A binder for this site has to cover aromatic and aliphatic side chains that lie among glutamates and other polar groups, on a surface built from both helices and strands. Burying the nonpolar parts is generally favorable, but any polar group that loses its water needs a new partner. The target here was a plasmid stabilization system protein from Sphingobacteriaceae, and the binder was a nanobody. Nothing was measured in the lab: the structures and outcomes were all computed predictions.

Target sequence: MYNIRFHPAAETEYLEAYQWYEERLEGLGQRFSHAVEKQISLISKKPEQYQLKKRDCRESKVEVFPYIIVFKMYPERNEILITAIFHTSRKPVKKFRK

Starting nanobody: DVQLVESGGGLVQPGGSLRLSCAASGFPFSVYSMSWFRQAPGKEREFIGAIRSSDGSTYYADSEKGRFTISRDNSKNTLYLQMNSLRPEDTAVYYCAAELGFNSTDEEYYRYWGQGTLVTVSS

Backbone model:
Amino acid sequence: MYNIRFHPAAETEYLEAYQWYEERLEGLGQRFSHAVEKQISLISKKPEQYQLKKRDCRESKVEVFPYIIVFKMYPERNEILITAIFHTSRKPVKKFRK
Amino acid sequence: DVQLVESGGGLVQPGGSLRLSCAASGFPFSVYSMSWFRQAPGKEREFIGAIRSSDGSTYYADSEKGRFTISRDNSKNTLYLQMNSLRPEDTAVYYCAAELGFNSTDEEYYRYWGQGTLVTVSS
Repeated sequence: MYNIRFHPAAETEYLEAYQWYEERLEGLGQRFSHAVEKQISLISKKPEQYQLKKRDCRESKVEVFPYIIVFKMYPERNEILITAIFHTSRKPVKKFRK
Repeated sequence: DVQLVESGGGLVQPGGSLRLSCAASGFPFSVYSMSWFRQAPGKEREFIGAIRSSDGSTYYADSEKGRFTISRDNSKNTLYLQMNSLRPEDTAVYYCAAELGFNSTDEEYYRYWGQGTLVTVSS
């Protein structure tokens, strides 16, 4: 399994999304975070099964929620960098970070 | 402002038990994986164990050999470490730490840290 690190911007996106859902309905942010953590766990086990996209990034959809987890693999240090927690209605140019 | 504050440290005899607490504030506690580390005098800080935010699953360093139990109470924003069968080599400053990542035993992955609580195991 790979170690998981969040890019600071991805952490901000994640916490903002969590807070947005929790403000709409108590407990909904928790359901969102559970779905994200489940997907990151799947990514950490077999990250290479996700198709390579632009800028060496890969994507995985969050179950139920309109979010995509964008990540990079660094096999040499057994690490996955989560580069974005991206809402699917946003402009794609912001999806892939360097 | 994020704060992690450990408490419950003190002097305990060999064979005794101690429960440490880590009170968290300034972030959505339930979103973060939480861990315990310790640092004995003159030694590097070492990982003790972690508890995941999503399912409460725990992971422990082999060195503790089943004497320590990590738990969390999200309603109180508190992380716990139950230590049993304490030995003099358990004397250390105990730190709680938080990260969004998973399965990390490397302290560099942890963004937020408490100031530590001293546990002394001695006759």

Residue numbers run sequentially along each chain and do not follow an antibody scheme. In the starting model, CDR1 lay against the target helix carrying Glu11, Tyr14, Leu15 and Tyr18, and CDR2 hydrogen bonded to target Glu37. CDR3 reached from the helices to the target strand running from Asn3 to Phe6. Each variant was made from, and compared with, the best design up to that point, called the parent.

The first variant combined G101V and S104T in CDR3 and was predicted to bind better. Binder Gly101 had only grazed target Ile4 and Phe6, whereas valine packed against Phe6, Glu37 and Ile40. Binder Thr104 turned a marginal contact with target Asn3 into a hydrogen bond, and binder Asn103 gained one to the backbone of target Ile4, although binder Phe102 lost its contact with target Ile40. Valine plausibly filled a mostly nonpolar space between strand and helix, but this variant could not separate the two substitutions. Both were carried forward.

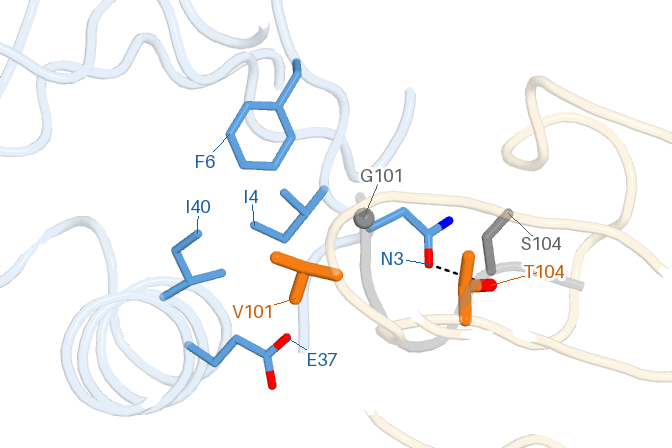
G101V and S104T beside target Asn3, Ile4, Phe6, Glu37 and Ile40, with old side chains in gray, new ones in orange and target residues in blue. Each close-up shows one of several predicted models, with close polar atoms joined by dashes; the text goes by what most predictions agree on, which may be fewer bonds.

S30Q in CDR1 with E108W in CDR3 was predicted to be harmless but no help. Glutamine rested against target Tyr18, which the serine had scarcely reached, while tryptophan stayed as peripheral to target Arg5 as the glutamate had been. The extra bulk brought little new contact, and the parent was kept.

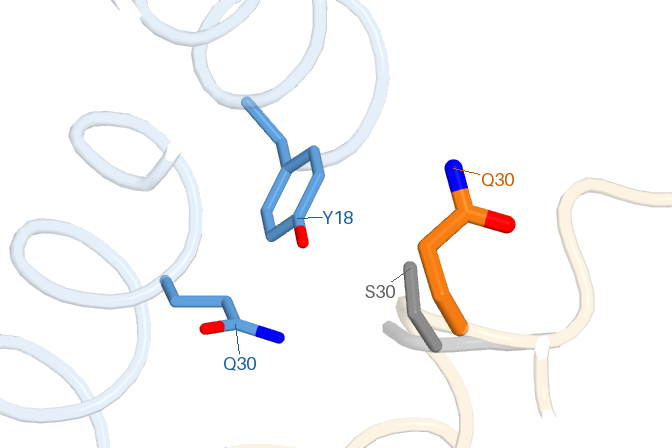
S30Q with target Tyr18 and Gln30.

With S53K in CDR2 and Y109Q in CDR3, the nanobody was predicted to bind far worse. Binder Tyr109 had lain across target Asn3, Ile4, Arg5 and Glu79 and hydrogen bonded to that glutamate, while glutamine kept only the packing on Asn3 and Arg5. Binder Lys53, replacing a serine that made little contact, bonded to target Tyr14 and leaned on Glu37. Losing the ring's coverage of the strands seemed the likelier cause, though the lysine could have contributed. Neither was retained.

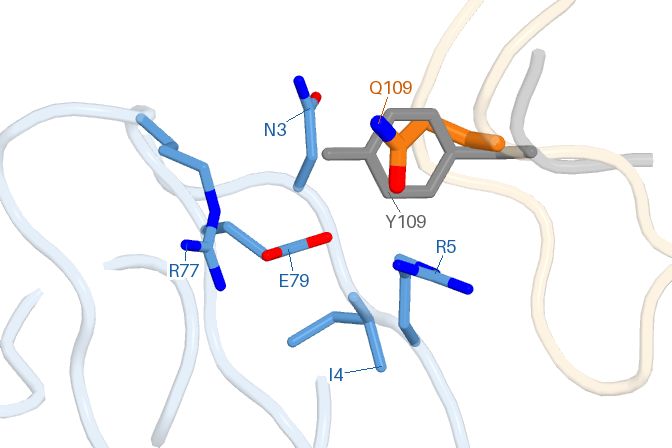
Y109Q with target Asn3, Ile4, Arg5, Arg77 and Glu79.

Pairing V31I in CDR1 with Y109F was predicted to be harmful. Isoleucine touched the same target residues as valine, namely Tyr14, Leu15 and Tyr18. Phenylalanine preserved the tyrosine's packing but, lacking a hydroxyl, lost the hydrogen bond to target Glu79. That suggested the hydroxyl was useful, although a poorer fit of the larger isoleucine could not be excluded. The parent stayed in place.

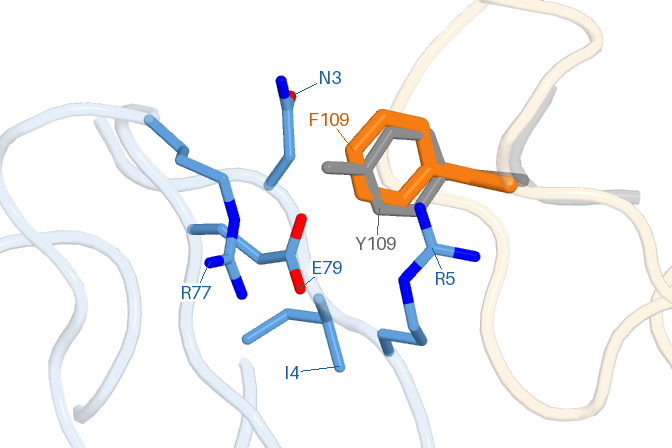
Y109F beside target Asn3, Ile4, Arg5, Arg77 and Glu79.

Next came S30R and E108N, which together were predicted to be helpful. Where binder Ser30 had merely brushed target Tyr18, arginine reached target Glu22 and formed a salt bridge. Binder residue 108 remained at the fringe of target Arg5. Elsewhere, binder Asp55 gained contact with target His34, while binder Tyr32 and Ser54 lost some packing. Both substitutions made the nanobody more positive, which may have suited this glutamate-rich site, so the salt bridge could not take sole credit. This variant became the parent.

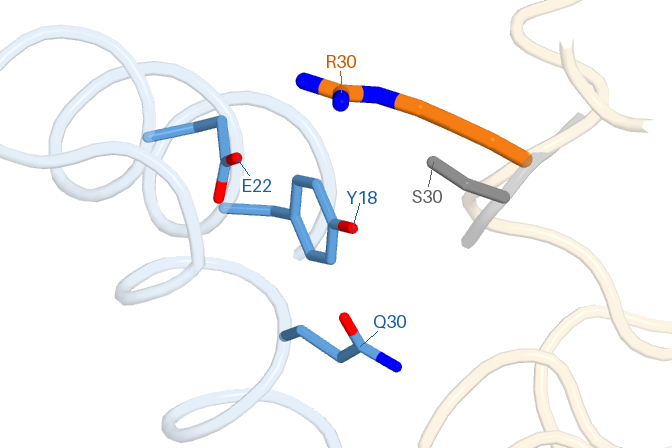
S30R with target Tyr18, Glu22 and Gln30.

The single CDR3 substitution L100E was predicted to be very harmful. Binder Leu100 had nestled against target Phe6, Glu11 and Tyr14. The variant could not be placed reliably on the target, so its contacts were uncertain. A carboxylate in the leucine's place would presumably have paid to shed its water beside aromatic rings and been repelled by target Glu11. Leucine was kept.

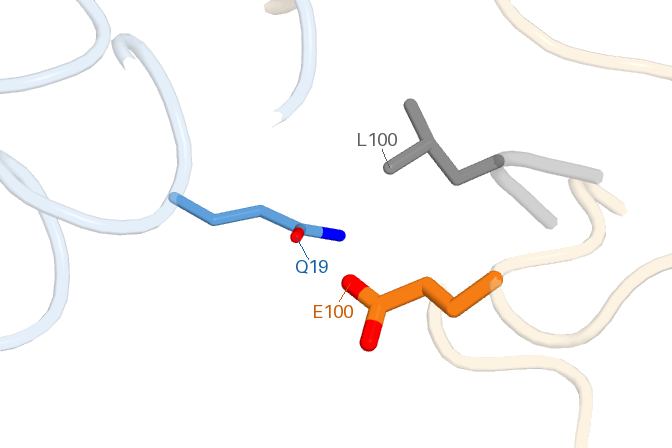
L100E, with the old binder laid onto the new pose and target Gln19 drawn.

A variant carrying S54H in CDR2 and T104Y was predicted to bind worse. Binder Ser54 had touched target Ser33 and His34, hydrogen bonded to Glu37 and made a backbone hydrogen bond with Gln30. Histidine bonded to target His34 and Glu37 but gave up Gln30 and Ser33. Binder Tyr104 traded the threonine's bond to target Asn3 for packing there and a bond to the Ile4 backbone. The binder's Arg30 salt bridge also disappeared. With gains and losses so mixed, the contacts offered no clear cause, and both substitutions were dropped.

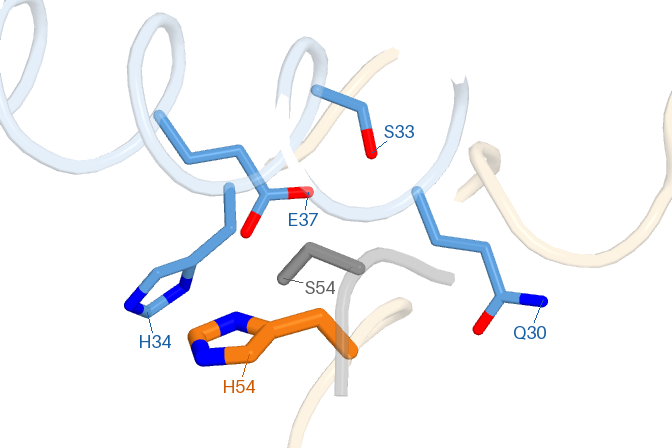
S54H among target Gln30, Ser33, His34 and Glu37.

After Y32N alone, in CDR1, predicted binding was far worse. Binder Tyr32 had hydrogen bonded to target Glu11, whereas asparagine found no lasting partner. The binder also lost its Arg30 salt bridge and its Ser54 contact with target Ser33. Asparagine can donate hydrogen bonds too, but it was probably too short to span the distance covered by the ring. The tyrosine stayed.

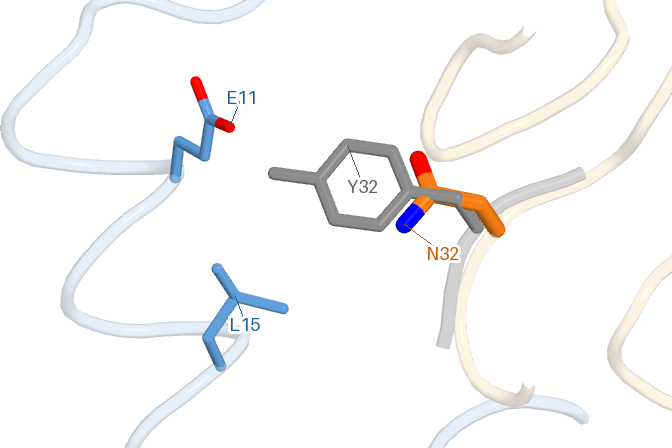
Y32N with target Glu11 and Leu15.

N108W was predicted to be harmful and was not carried forward. Binder Asn108 had only skimmed target Arg5, and tryptophan made no consistent contact at all, so the interface did little to explain the result. A large ring left without a partner may have been a burden on the loop.

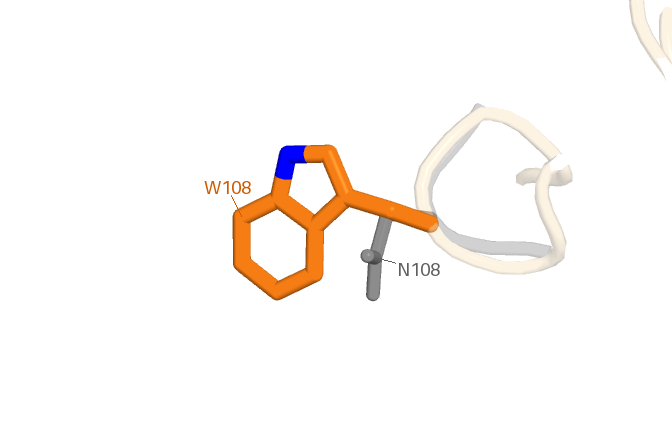
N108W, with no target residue near enough to be drawn.

Changing two CDR2 neighbors, S53Q and S54L, left predicted binding about the same. Leucine kept the packing on target Ser33 and His34 but lost the serine's hydrogen bonds. Meanwhile binder Gln53, whose predecessor had hardly reached target Gln30, took over the bond to target Glu37, which may have compensated. In the binder's CDR1, Pro28, Arg30 and Tyr32 gained packing, Val31 lost some, and the Arg30 salt bridge broke. The parent was unchanged.

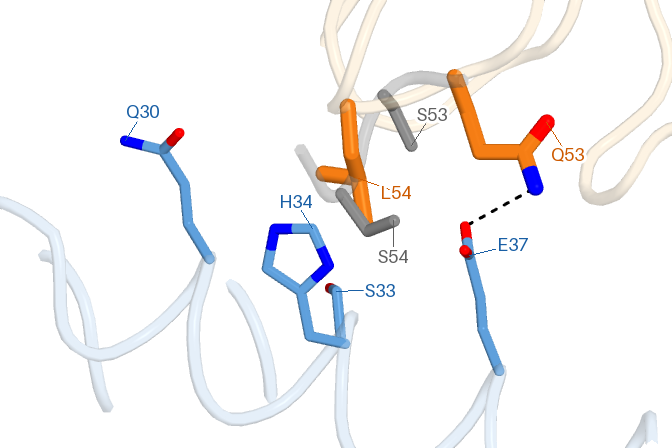
S53Q and S54L with target Gln30, Ser33, His34 and Glu37.

V101G and T104S restored the starting residues at both positions, and this variant was predicted to bind far worse. Glycine lost the valine's packing on target Phe6 and Ile40 and kept only a glancing contact with Glu37. Serine no longer made the threonine's hydrogen bond to target Asn3. Some CDR1 and CDR2 contacts went as well, hinting that this stretch of CDR3 helped seat the whole nanobody. The reversion was discarded.

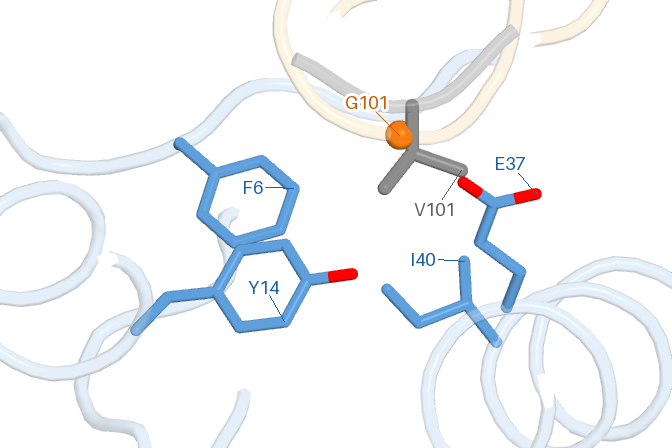
V101G with target Phe6, Tyr14, Glu37 and Ile40.

The CDR3 pair N103Y and T104N was predicted to be strongly harmful. Binder Asn103 had fitted against target Asn3 and Ile4 and hydrogen bonded to the Ile4 backbone, while tyrosine held no stable contact. Binder Asn104 picked up a bond to that backbone but lost the threonine's bond to target Asn3. Moving the amide one position along was apparently no replacement for the parent's arrangement, which was kept, though the blame could not be divided between the substitutions.

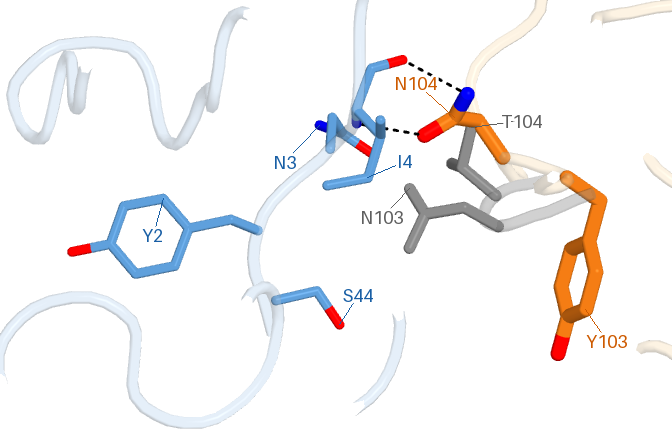
N103Y and T104N with target Tyr2, Asn3, Ile4 and Ser44.

On its own, T104S was predicted to be harmless, with no gain to displace the parent. Serine kept the hydrogen bond to target Asn3, so the threonine's methyl group appeared dispensable. This also pointed to the loss of binder Val101 as the main reason the double reversion had fared so badly.

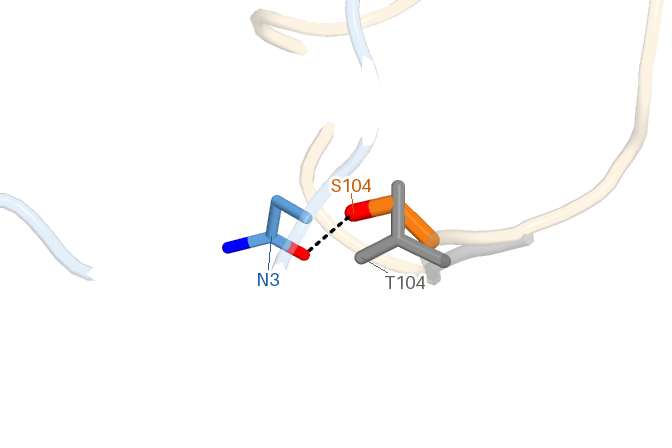
T104S beside target Asn3.

When N103R was combined with T104S, the design was predicted to bind worse. Binder Ser104 again bonded to target Asn3. Arginine lay against target Ile4 and Ser41 but lacked the asparagine's hydrogen bond to the Ile4 backbone. Since T104S alone had been neutral, N103R was the probable cause, and both replacements of binder Asn103 fitted the idea that a short amide suited this strand. The parent remained.

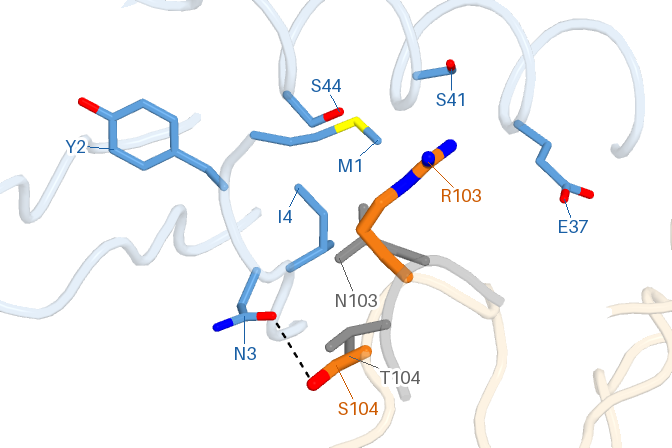
N103R and T104S with target residues including Asn3, Ile4, Glu37 and Ser41.

For V31S together with N108E, the prediction was worse binding. Binder Val31 had packed against target Tyr14, Leu15 and Tyr18, and the smaller, polar serine only brushed them. Glutamate, like asparagine, hardly engaged target Arg5. Uncovering the nonpolar patch was a reasonable explanation, but the restored negative charge may also have mattered. Neither substitution was kept.

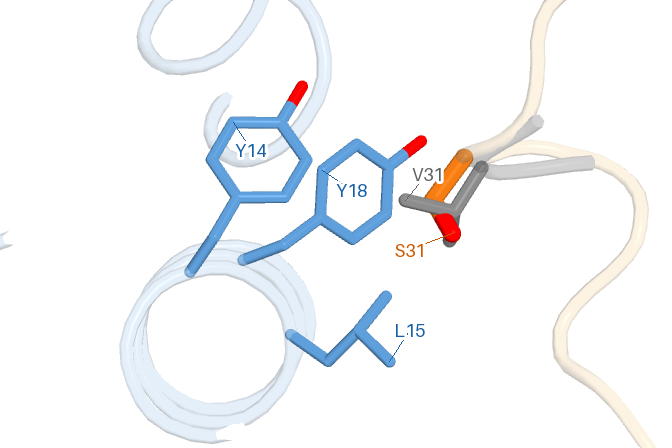
V31S with target Tyr14, Leu15 and Tyr18.

E99I, near the start of CDR3, was predicted to be helpful and was carried forward. Neither glutamate nor isoleucine made a persistent target contact. The binder even lost its Arg30 salt bridge, along with the packing of its Pro28 on target Leu15 and its Ser54 on target Ser33, so the contacts did not explain the gain. Removing a negative charge near an acidic surface, or steadying the loop, were possible reasons.

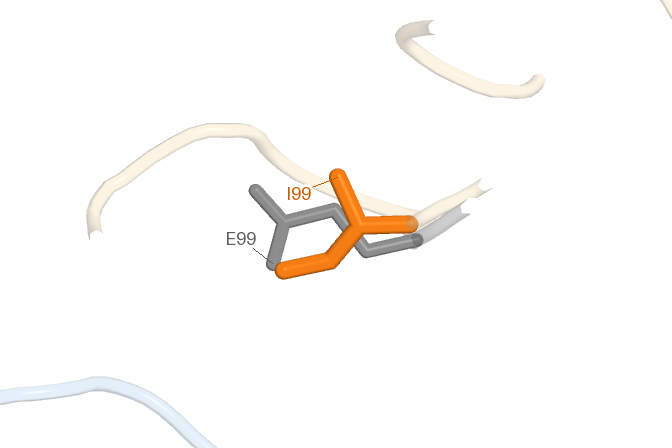
E99I, with no target residue close enough to be shown.

That variant was the best overall. It carried S30R, E99I, G101V, S104T and E108N, had a confidently modelled interface, and was predicted to bind far better than the starting nanobody.

Final sequence: DVQLVESGGGLVQPGGSLRLSCAASGFPFRVYSMSWFRQAPGKEREFIGAIRSSDGSTYYADSEKGRFTISRDNSKNTLYLQMNSLRPEDTAVYYCAAILVFNTTDENYYRYWGQGTLVTVSS

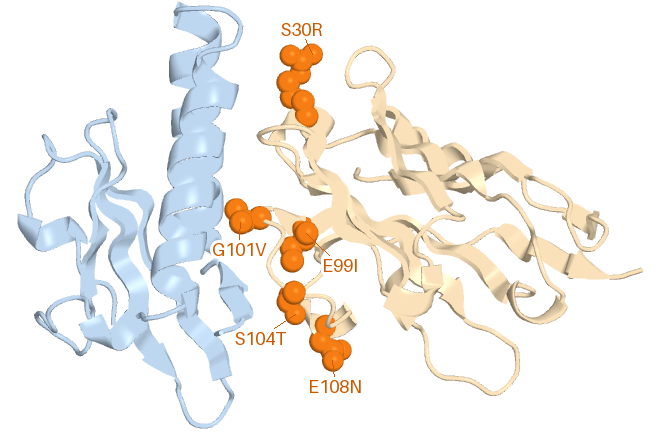
The final complex, with the target in pale blue, the binder in pale orange and the side chains that differ from the start as orange spheres.

Against this target, the predictions favored a nonpolar center, with binder Leu100 on target Phe6 and Tyr14 and binder Val101 between target Phe6 and Ile40. A compact hydrophobic residue at binder position 31, over target Tyr14, Leu15 and Tyr18, also looked preferable, though it was only varied in pairs.

Around that center they favored polar groups with suitable reach: binder Tyr32 to target Glu11, binder Asn103 to the backbone of target Tyr2 and Ile4, and binder Tyr109 across the strands to target Glu79. Either threonine or serine served at binder position 104, facing target Asn3, and a donor for target Glu37 could apparently come from binder position 53 or 54. Binder Arg111 formed a salt bridge with target Glu11 but was never varied. Less negative charge across binder positions 30, 99 and 108 accompanied better predicted binding, even without a lasting salt bridge to target Glu22.

The clearest things to avoid in the binder, by these predictions, were a carboxylate at 100, glycine at 101, a short amide in place of the tyrosine at 32 and probably 109, bulky replacements at 103, and tryptophan in place of Asn108.